Biochemist: The target is a GAF domain-containing protein from Alphaproteobacteria, and the binder is a 63-residue minibinder. The site is awkward: a greasy strip along the target's helices, bordered by basic residues on one side and acidic ones on the other. A binder has to bury oily side chains in the middle and still satisfy the charges at the rim.

Target sequence: MRHVRAALAVFQGRAEDLSPVFEAACRDIVEDLGVSSGSVWFFDRDGTGIECAALYDARDARLLRGTFLRSADSPQYFLALQQEGRVVADDALTHPATSCLRPYLAQRDVRSLLDHVVFTQGKPFAVMCCEQGGRVREWSEDDALYLRQMSILLGVAFDLHRETRPHRQ

Starting binder sequence: SLEAILEAPDDGSPAAKRRKFAKARAYLRRPFLLTVASGLDVDIEDDHDRMEAKIAAVRRRLQ

Structure prediction before any mutation:
């Protein structure tokens, strides 16, 4: 987690400091797990889906954002996130929770998916995603533990950001 | 130190208490964040719970 460590060294809980932290997390996922991409997605306010805040793609070393996944198009995926707090899909094309994502999976050339919900104050706030393209990857317990620890780290960091700003009513 | 944050002079206003709490929480959260990012936290769930318990105790002390 060397990029996250560097971002945290200068992190003061300001709004402009959050993007460097979760962008660093995306890079560390790719480097530490050897996956095709790492990404962070925020739940929208109305509960209609998730929006990509950052996706680091190892294949072209680019940082992307803005893709929106609607819950209405992917109901089994969002149900699994709600019920389990994570998705571990070695074969994302056939997995019961992720086969509904096939249009996205095809567009991104994603074969395997490892996702974990980021909680703040006990509530879902974001999703951390690991994507493997080109081949099916069997996710290890160490892979799942890594993503879980990163997701806990981001949940605490996101609470720090909210607490150093004028309070929302 | 945590005690220096909590004992700092203030006017006792709700705004001052909120700022003092935010500083104390950041102080308690930073070691946790850096430990997890270094890969040294083998008991992350217990360390998270202990951190939150300390934060809750500070909240009670300031309120």
């Amino acid at each position: 987690m060397r990029h996250v460590r560097a971002a945290l060294a200068v992190f003061q809980g300001r709004a402009e400091d959050l993007s460097p932290v979760f962008e660093a997390a995306c890079r560390d996922i790719v480097e530490d797990l050897g996956v095709s991409s790492g990404s962070v997605w925020f739940f929208d306010r109305d509960g209609t889906g998730i929006e990509c805040a950052a996706l680091y793609d190892a294949r072209d070393a680019r940082l992307l954002r803005g893709t929106f996944l609607r819950s209405a198009d992917s109901p089994q995926y969002f149900l699994a996130l709600q019920q389990e707090g994570r998705v571990v899909a070695d074969d994302a094309l056939t997995h019961p929770a992720t086969s509904c994502l096939r249009p996205y999976l095809a567009q991104r050339d994603v074969r395997s998916l490892l996702d974990h919900v980021v909680f703040t104050q006990g509530k879902p706030f974001a999703v951390m995603c690991c994507e493997q393209g080109g081949r099916v990857r069997e996710w290890s317990e160490d892979d799942a533990l890594y993503l879980r620890q990163m997701s806990i780290l981001l949940g605490v960091a996101f609470d720090l950001h909210r607490e150093t700003r004028p309070h929302r009513q | 130190s945590l005690e220096a944050i909590l004992e700092a002079p203030d006017d006792g206003s709700p705004a001052a208490k909120r700022r003092k709490f935010a500083k104390a929480r950041a102080y308690l959260r930073r070691p946790f964040l850096l430990t997890v990012a270094s890969g040294l936290d083998v008991d992350i769930e217990d360390d998270h719970d202990r951190m939150e318990a300390k934060i809750a105790a500070v909240r009670r002390r300031l309120q």

Structural biologist: The structures and outcomes we discuss are all computed, not measured, so experiments could disagree. In the starting model, binder helix 2 does most of the work. L33 sits against target L8, L153, V156 and A157, and F32 against I152 and V156. R25 and R29 pair with target E163 and D159, while E45 on helix 3 pairs with target R148.

Biochemist: A22 is on helix 2, just grazing target E163. What does A22R do?

Structural biologist: It is superior by the score, by a large margin, and becomes the incumbent. Arginine's positive charge should suit the acidic E163, but R22 still only grazes it in the model. Binder L33 also gains target F11. Neither change fully explains so large a gain.

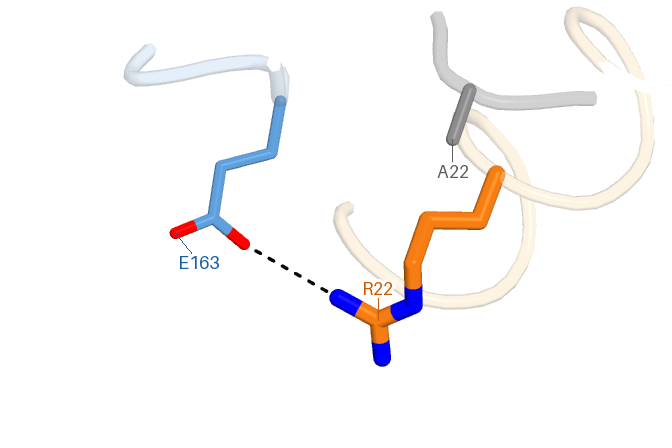
Close-up of A22R, with the old side chain in gray, the new one in orange and target residue E163 in blue. The close-ups each come from a single predicted structure, whose polar contacts are dashed; the text follows the consensus of the predictions, so the two can differ.

Biochemist: Next is a triple variant, R22K/L33Q/I44M. R22 is at the acidic rim, L33 lies among target L8, F11, L153 and V156, and I44 touches Q149 and I152.

Structural biologist: Computed binding goes down sharply, and the incumbent stays. The model can't place this variant reliably, so there are no new contacts to read. My inference is that polar glutamine suits L33's oily surroundings poorly, but the three mutations aren't separated.

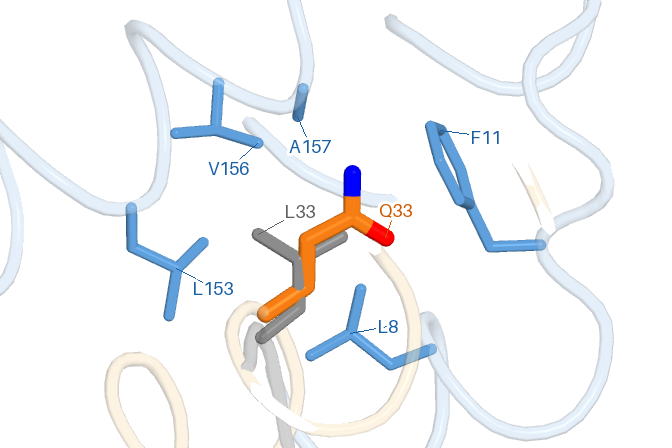
Close-up of L33Q, with the variant laid onto the earlier design's pose and target residues L8, F11, L153, V156 and A157 drawn.

Biochemist: E52 is on helix 3, with no lasting contact to the target. What about E52F?

Structural biologist: It is predicted to be highly damaging, so E52 stays. The variant has no dependable binding pose, and since E52 wasn't holding the target, the contacts don't explain the loss.

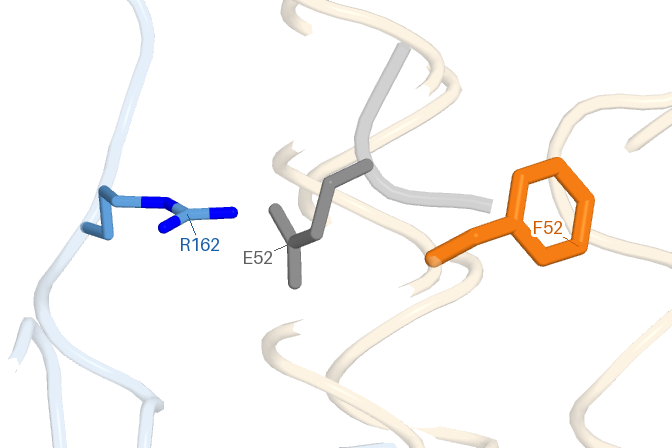
Close-up of E52F, with the variant laid onto the earlier design's pose and target residue R162 drawn.

Biochemist: R18, near the start of helix 2, only brushes target T164. How does R18N fare?

Structural biologist: It underperforms the incumbent in silico, plainly though not drastically, and is dropped. N18 has no steady target contact, perhaps because asparagine is shorter. E45 picks up target I152, but that doesn't rescue the score.

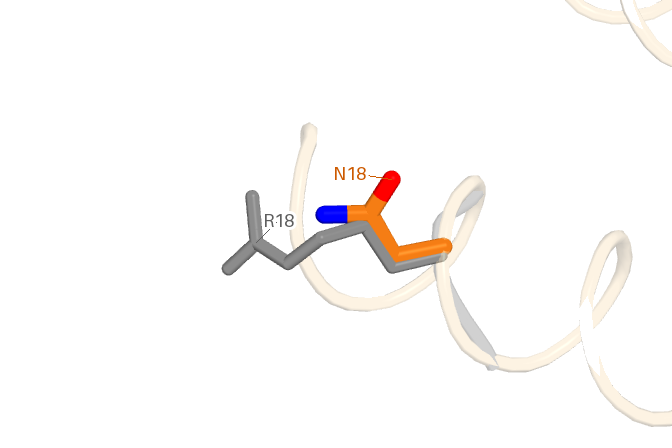
Close-up of R18N, with the old binder laid onto the new pose and no target residue close enough to be drawn.

Biochemist: A37 is at the far end of helix 2. It touches target M1 and R5, and its backbone hydrogen-bonds to R5. What happens with A37W?

Structural biologist: It is far inferior by the score, and A37 is kept. W37 holds no steady target contact, and L33 loses F11. The likely reason is size: tryptophan is much bulkier than the alanine that fits here.

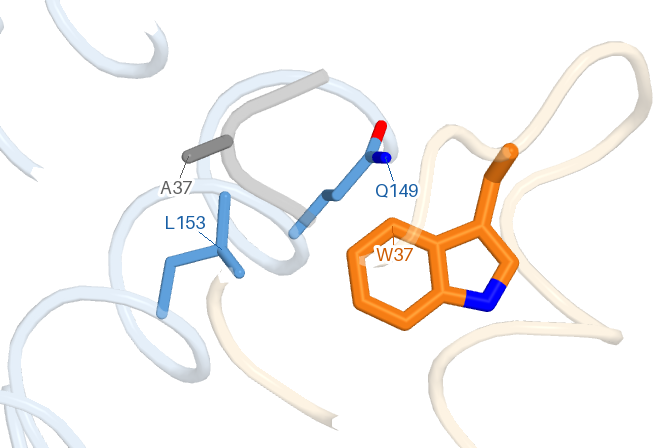
Close-up of A37W, with the old binder laid onto the new pose and target residues Q149 and L153 drawn.

Biochemist: E45 forms a salt bridge with target R148. What if E45L removes the charge?

Structural biologist: That is predicted to be tolerated, with the score about level, so the incumbent keeps E45. L45 rests against target L145, R148 and Q149 instead. Presumably the new nonpolar contact roughly repays the lost charge pairing.

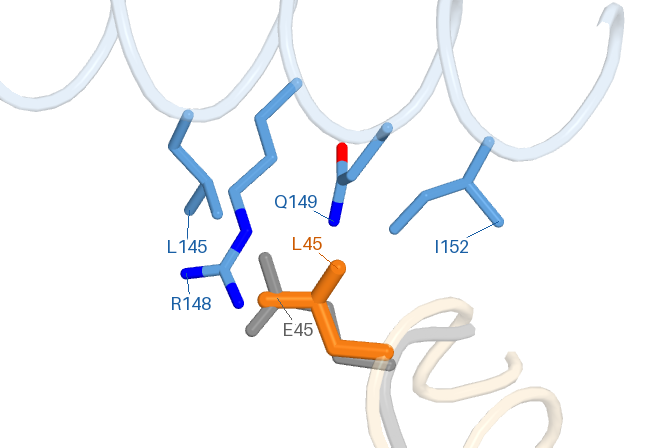
Close-up of E45L, with the old binder laid onto the new pose and target residues L145, R148, Q149 and I152 drawn.

Biochemist: Another triple: R18L/R22F/R25G. All three arginines are on helix 2 near the acidic rim, and R25's side chain hydrogen-bonds to the backbone of target L160.

Structural biologist: This variant badly underperforms in silico and is set aside. Its pose can't be trusted. It strips three positive charges from a region near target E163, which may be the problem, but the set doesn't show which loss matters most.

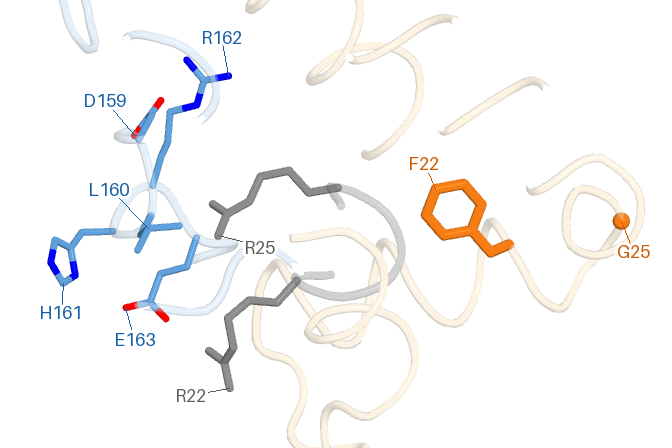
Close-up of R25G and R22F, with the variant laid onto the earlier design's pose and target residues D159, L160, H161, R162 and E163 drawn.

Biochemist: R29 has a salt bridge to target D159 and lies against V156. What does R29Y do to that pairing?

Structural biologist: The variant outperforms the incumbent in silico and replaces it. Y29 gives up the salt bridge but keeps a hydrogen bond to D159, still covers V156 and adds L160. An aromatic ring with a hydroxyl plausibly suits this mixed oily and acidic spot. The whole pose also shifts, with V36 gaining L8 and a backbone hydrogen bond to R5, so the tyrosine's own contacts may not be the full story.

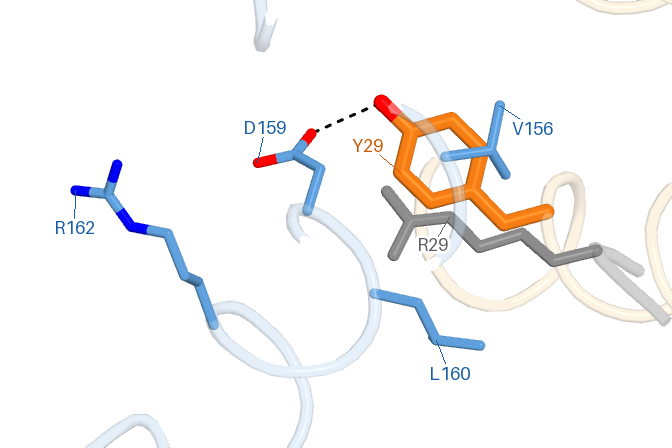
Close-up of R29Y, with target residues V156, D159, L160 and R162 drawn.

Biochemist: Now Y29F/F32M/E45L, which takes the hydroxyl off residue 29, swaps the F32 ring for a flexible chain, and brings back leucine at 45.

Structural biologist: Computed binding drops a long way, and the incumbent holds. F29 keeps V156 but loses D159 and L160, while M32 keeps V156 but loses L153. Because E45L alone was neutral on an earlier incumbent, suspicion falls on the other two mutations, though nothing here separates them.

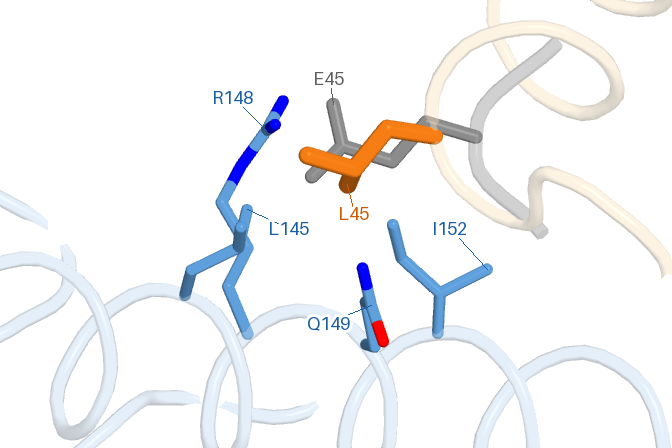
Close-up of E45L, with target residues L145, R148, Q149 and I152 drawn.

Biochemist: What about A26I/S38H/H48Y? A26 skims target L160 and E163, S38 has no steady contact, and H48 on helix 3 sits against I152.

Structural biologist: The trio is predicted to be advantageous, and it becomes the incumbent. I26 settles on L160, E163 and T164, Y48 reaches V156 as well as I152, and H38 still has no steady contact. More nonpolar surface at 26 and 48 may help, but the credit belongs to the group.

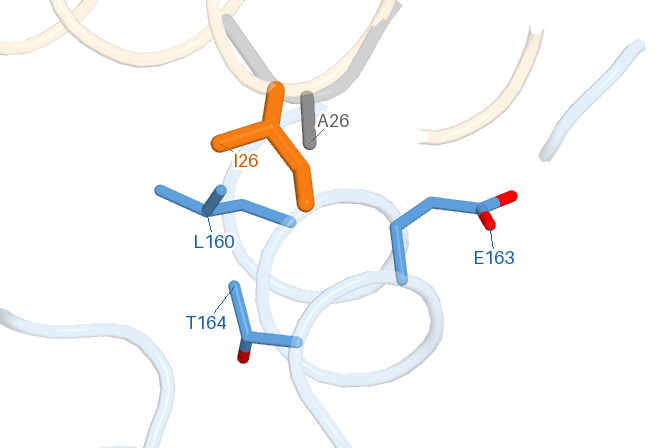
Close-up of A26I, with target residues L160, E163 and T164 drawn.

Biochemist: G39 is in the loop after helix 2, lightly touching target R5. Does G39N change much?

Structural biologist: It is predicted to be severely damaging, so the glycine remains. The model offers no reliable pose. Glycine's contact was slight, so I suspect the loop needs its flexibility more than its touch on R5.

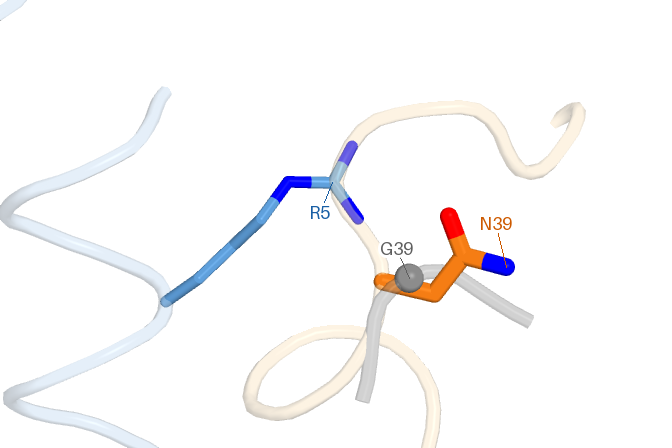
Close-up of G39N, with the variant laid onto the earlier design's pose and target residue R5 drawn.

Biochemist: Then R30Q/F32M/V36R. The R30 side chain hydrogen-bonds to the backbone of target Q12, F32 covers I152, L153 and V156, and V36 touches L153 while its backbone bonds to R5.

Structural biologist: The variant is inferior by a wide margin and isn't carried forward. Q30 loses the hydrogen bond but keeps L160, M32 keeps only V156, and R36 loses the bond to R5. Less oily cover from residue 32 and a second positive charge near R5 are both plausible causes, but they arrive together.

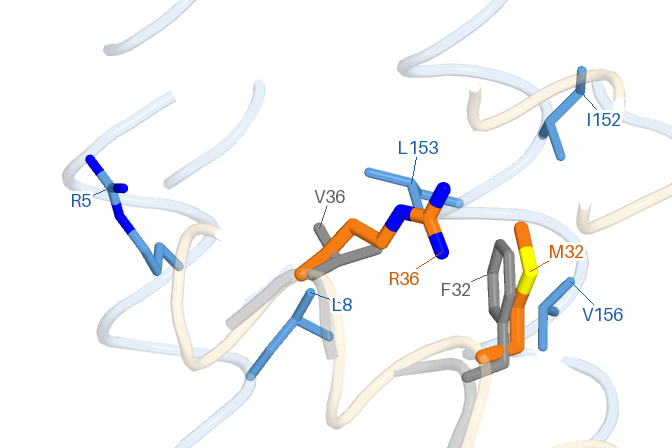
Close-up of F32M and V36R, with target residues R5, L8, I152, L153 and V156 drawn.

Biochemist: Back to the loop: what about an aromatic there, G39Y?

Structural biologist: Computed binding goes down heavily, and G39 stays. Again there is no dependable pose. Asparagine and tyrosine differ greatly in size, yet both fare badly, which fits a need for glycine itself.

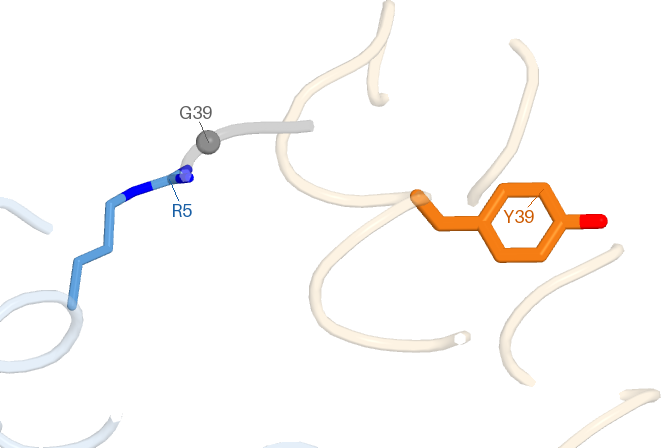
Close-up of G39Y, with the variant laid onto the earlier design's pose and target residue R5 drawn.

Biochemist: And E45M, a longer, more flexible nonpolar chain opposite target R148?

Structural biologist: The score barely moves, so the incumbent is unchanged. M45 gives up the salt bridge and touches L145, R148, Q149 and I152. As with leucine, wider nonpolar contact seems to offset the missing charge.

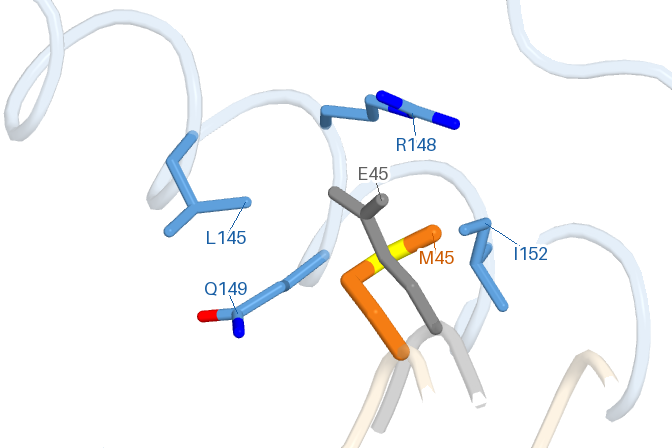
Close-up of E45M, with target residues L145, R148, Q149 and I152 drawn.

Biochemist: Consider R22Q/F32Y/E45Y: a neutral side chain facing E163, a hydroxyl added to the buried ring, and an aromatic at 45.

Structural biologist: It is far worse in silico, and the incumbent stands. Q22 still meets E163 and Y45 gains several contacts, but Y32 loses I152 and the D41 salt bridge to target R5 disappears. A polar hydroxyl in the greasy strip may be costly, though the variant can't isolate it.

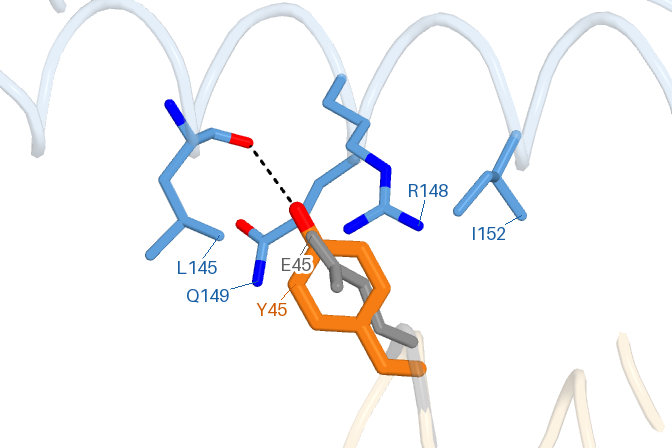
Close-up of E45Y, with target residues L145, R148, Q149 and I152 drawn.

Biochemist: I26A puts the small side chain back at 26. What does that reveal?

Structural biologist: The change is predicted to be neutral, and I26 is retained. A26 only skims L160 and E163 and loses T164, while R25 moves from E163 to Q121. So the isoleucine's extra contact adds little by itself, and the earlier trio's gain may owe more to its other mutations.

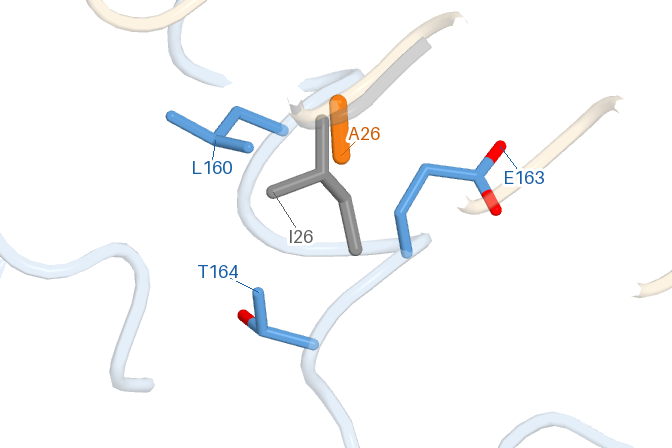
Close-up of I26A, with target residues L160, E163 and T164 drawn.

Biochemist: Finally for R30, the single mutation R30V?

Structural biologist: It performs on a par with the incumbent, which is kept. V30 loses the hydrogen bond to the Q12 backbone but still covers L160. R22 gains a salt bridge with E163, which may compensate. It also suggests that losing R30's bond is not what sinks the R30Q triple.

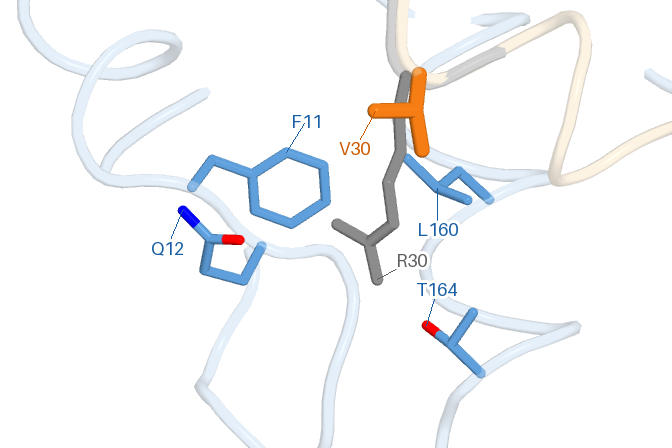
Close-up of R30V, with target residues F11, Q12, L160 and T164 drawn.

Biochemist: So which design stands at the end?

Structural biologist: The overall best is the starting binder with A22R/A26I/R29Y/S38H/H48Y, and it far outperforms the start in silico.

Best design sequence: SLEAILEAPDDGSPAAKRRKFRKARIYLYRPFLLTVAHGLDVDIEDDYDRMEAKIAAVRRRLQ

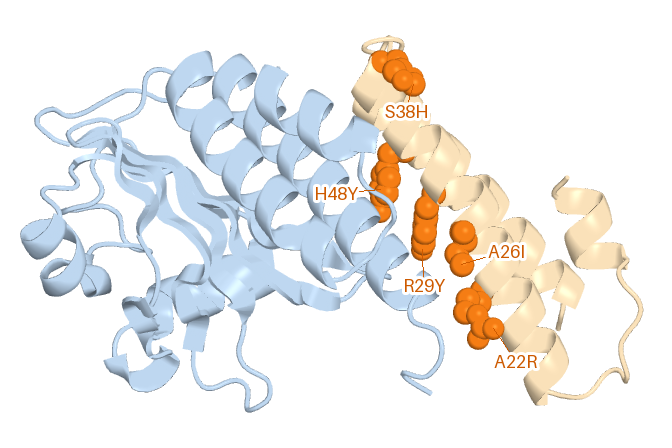
The whole complex, with the target in pale blue, the binder in pale orange and the side chains that differ from the start as orange spheres.

Biochemist: What does this target want from a binder?

Structural biologist: The predictions favor an oily core on helix 2. F32 and L33 cover the strip from L8 to A157, and every variant that replaces either one scores far worse, though always alongside other mutations. Beside them, position 29 favors tyrosine over arginine, pairing a ring with a polar group near V156, D159 and L160.

Biochemist: And around the rim?

Structural biologist: Arginine is favored at 22, facing E163, and at 18. R25 also meets E163, but its replacement is tested only within a group. Position 45 accepts glutamate, leucine or methionine, position 30 accepts arginine or valine, and position 26 accepts alanine or isoleucine. Y48 belongs to a winning trio, so its own value is unproven.

Biochemist: What should a designer avoid?

Structural biologist: The predictions warn against tryptophan at 37, where alanine fits, and against replacing G39 in the loop. They also disfavor phenylalanine at 52, for reasons the contacts don't show. Polar groups in the greasy strip and a positive charge at 36, near R5, look risky too, but those rest on combined mutations and deserve testing one at a time.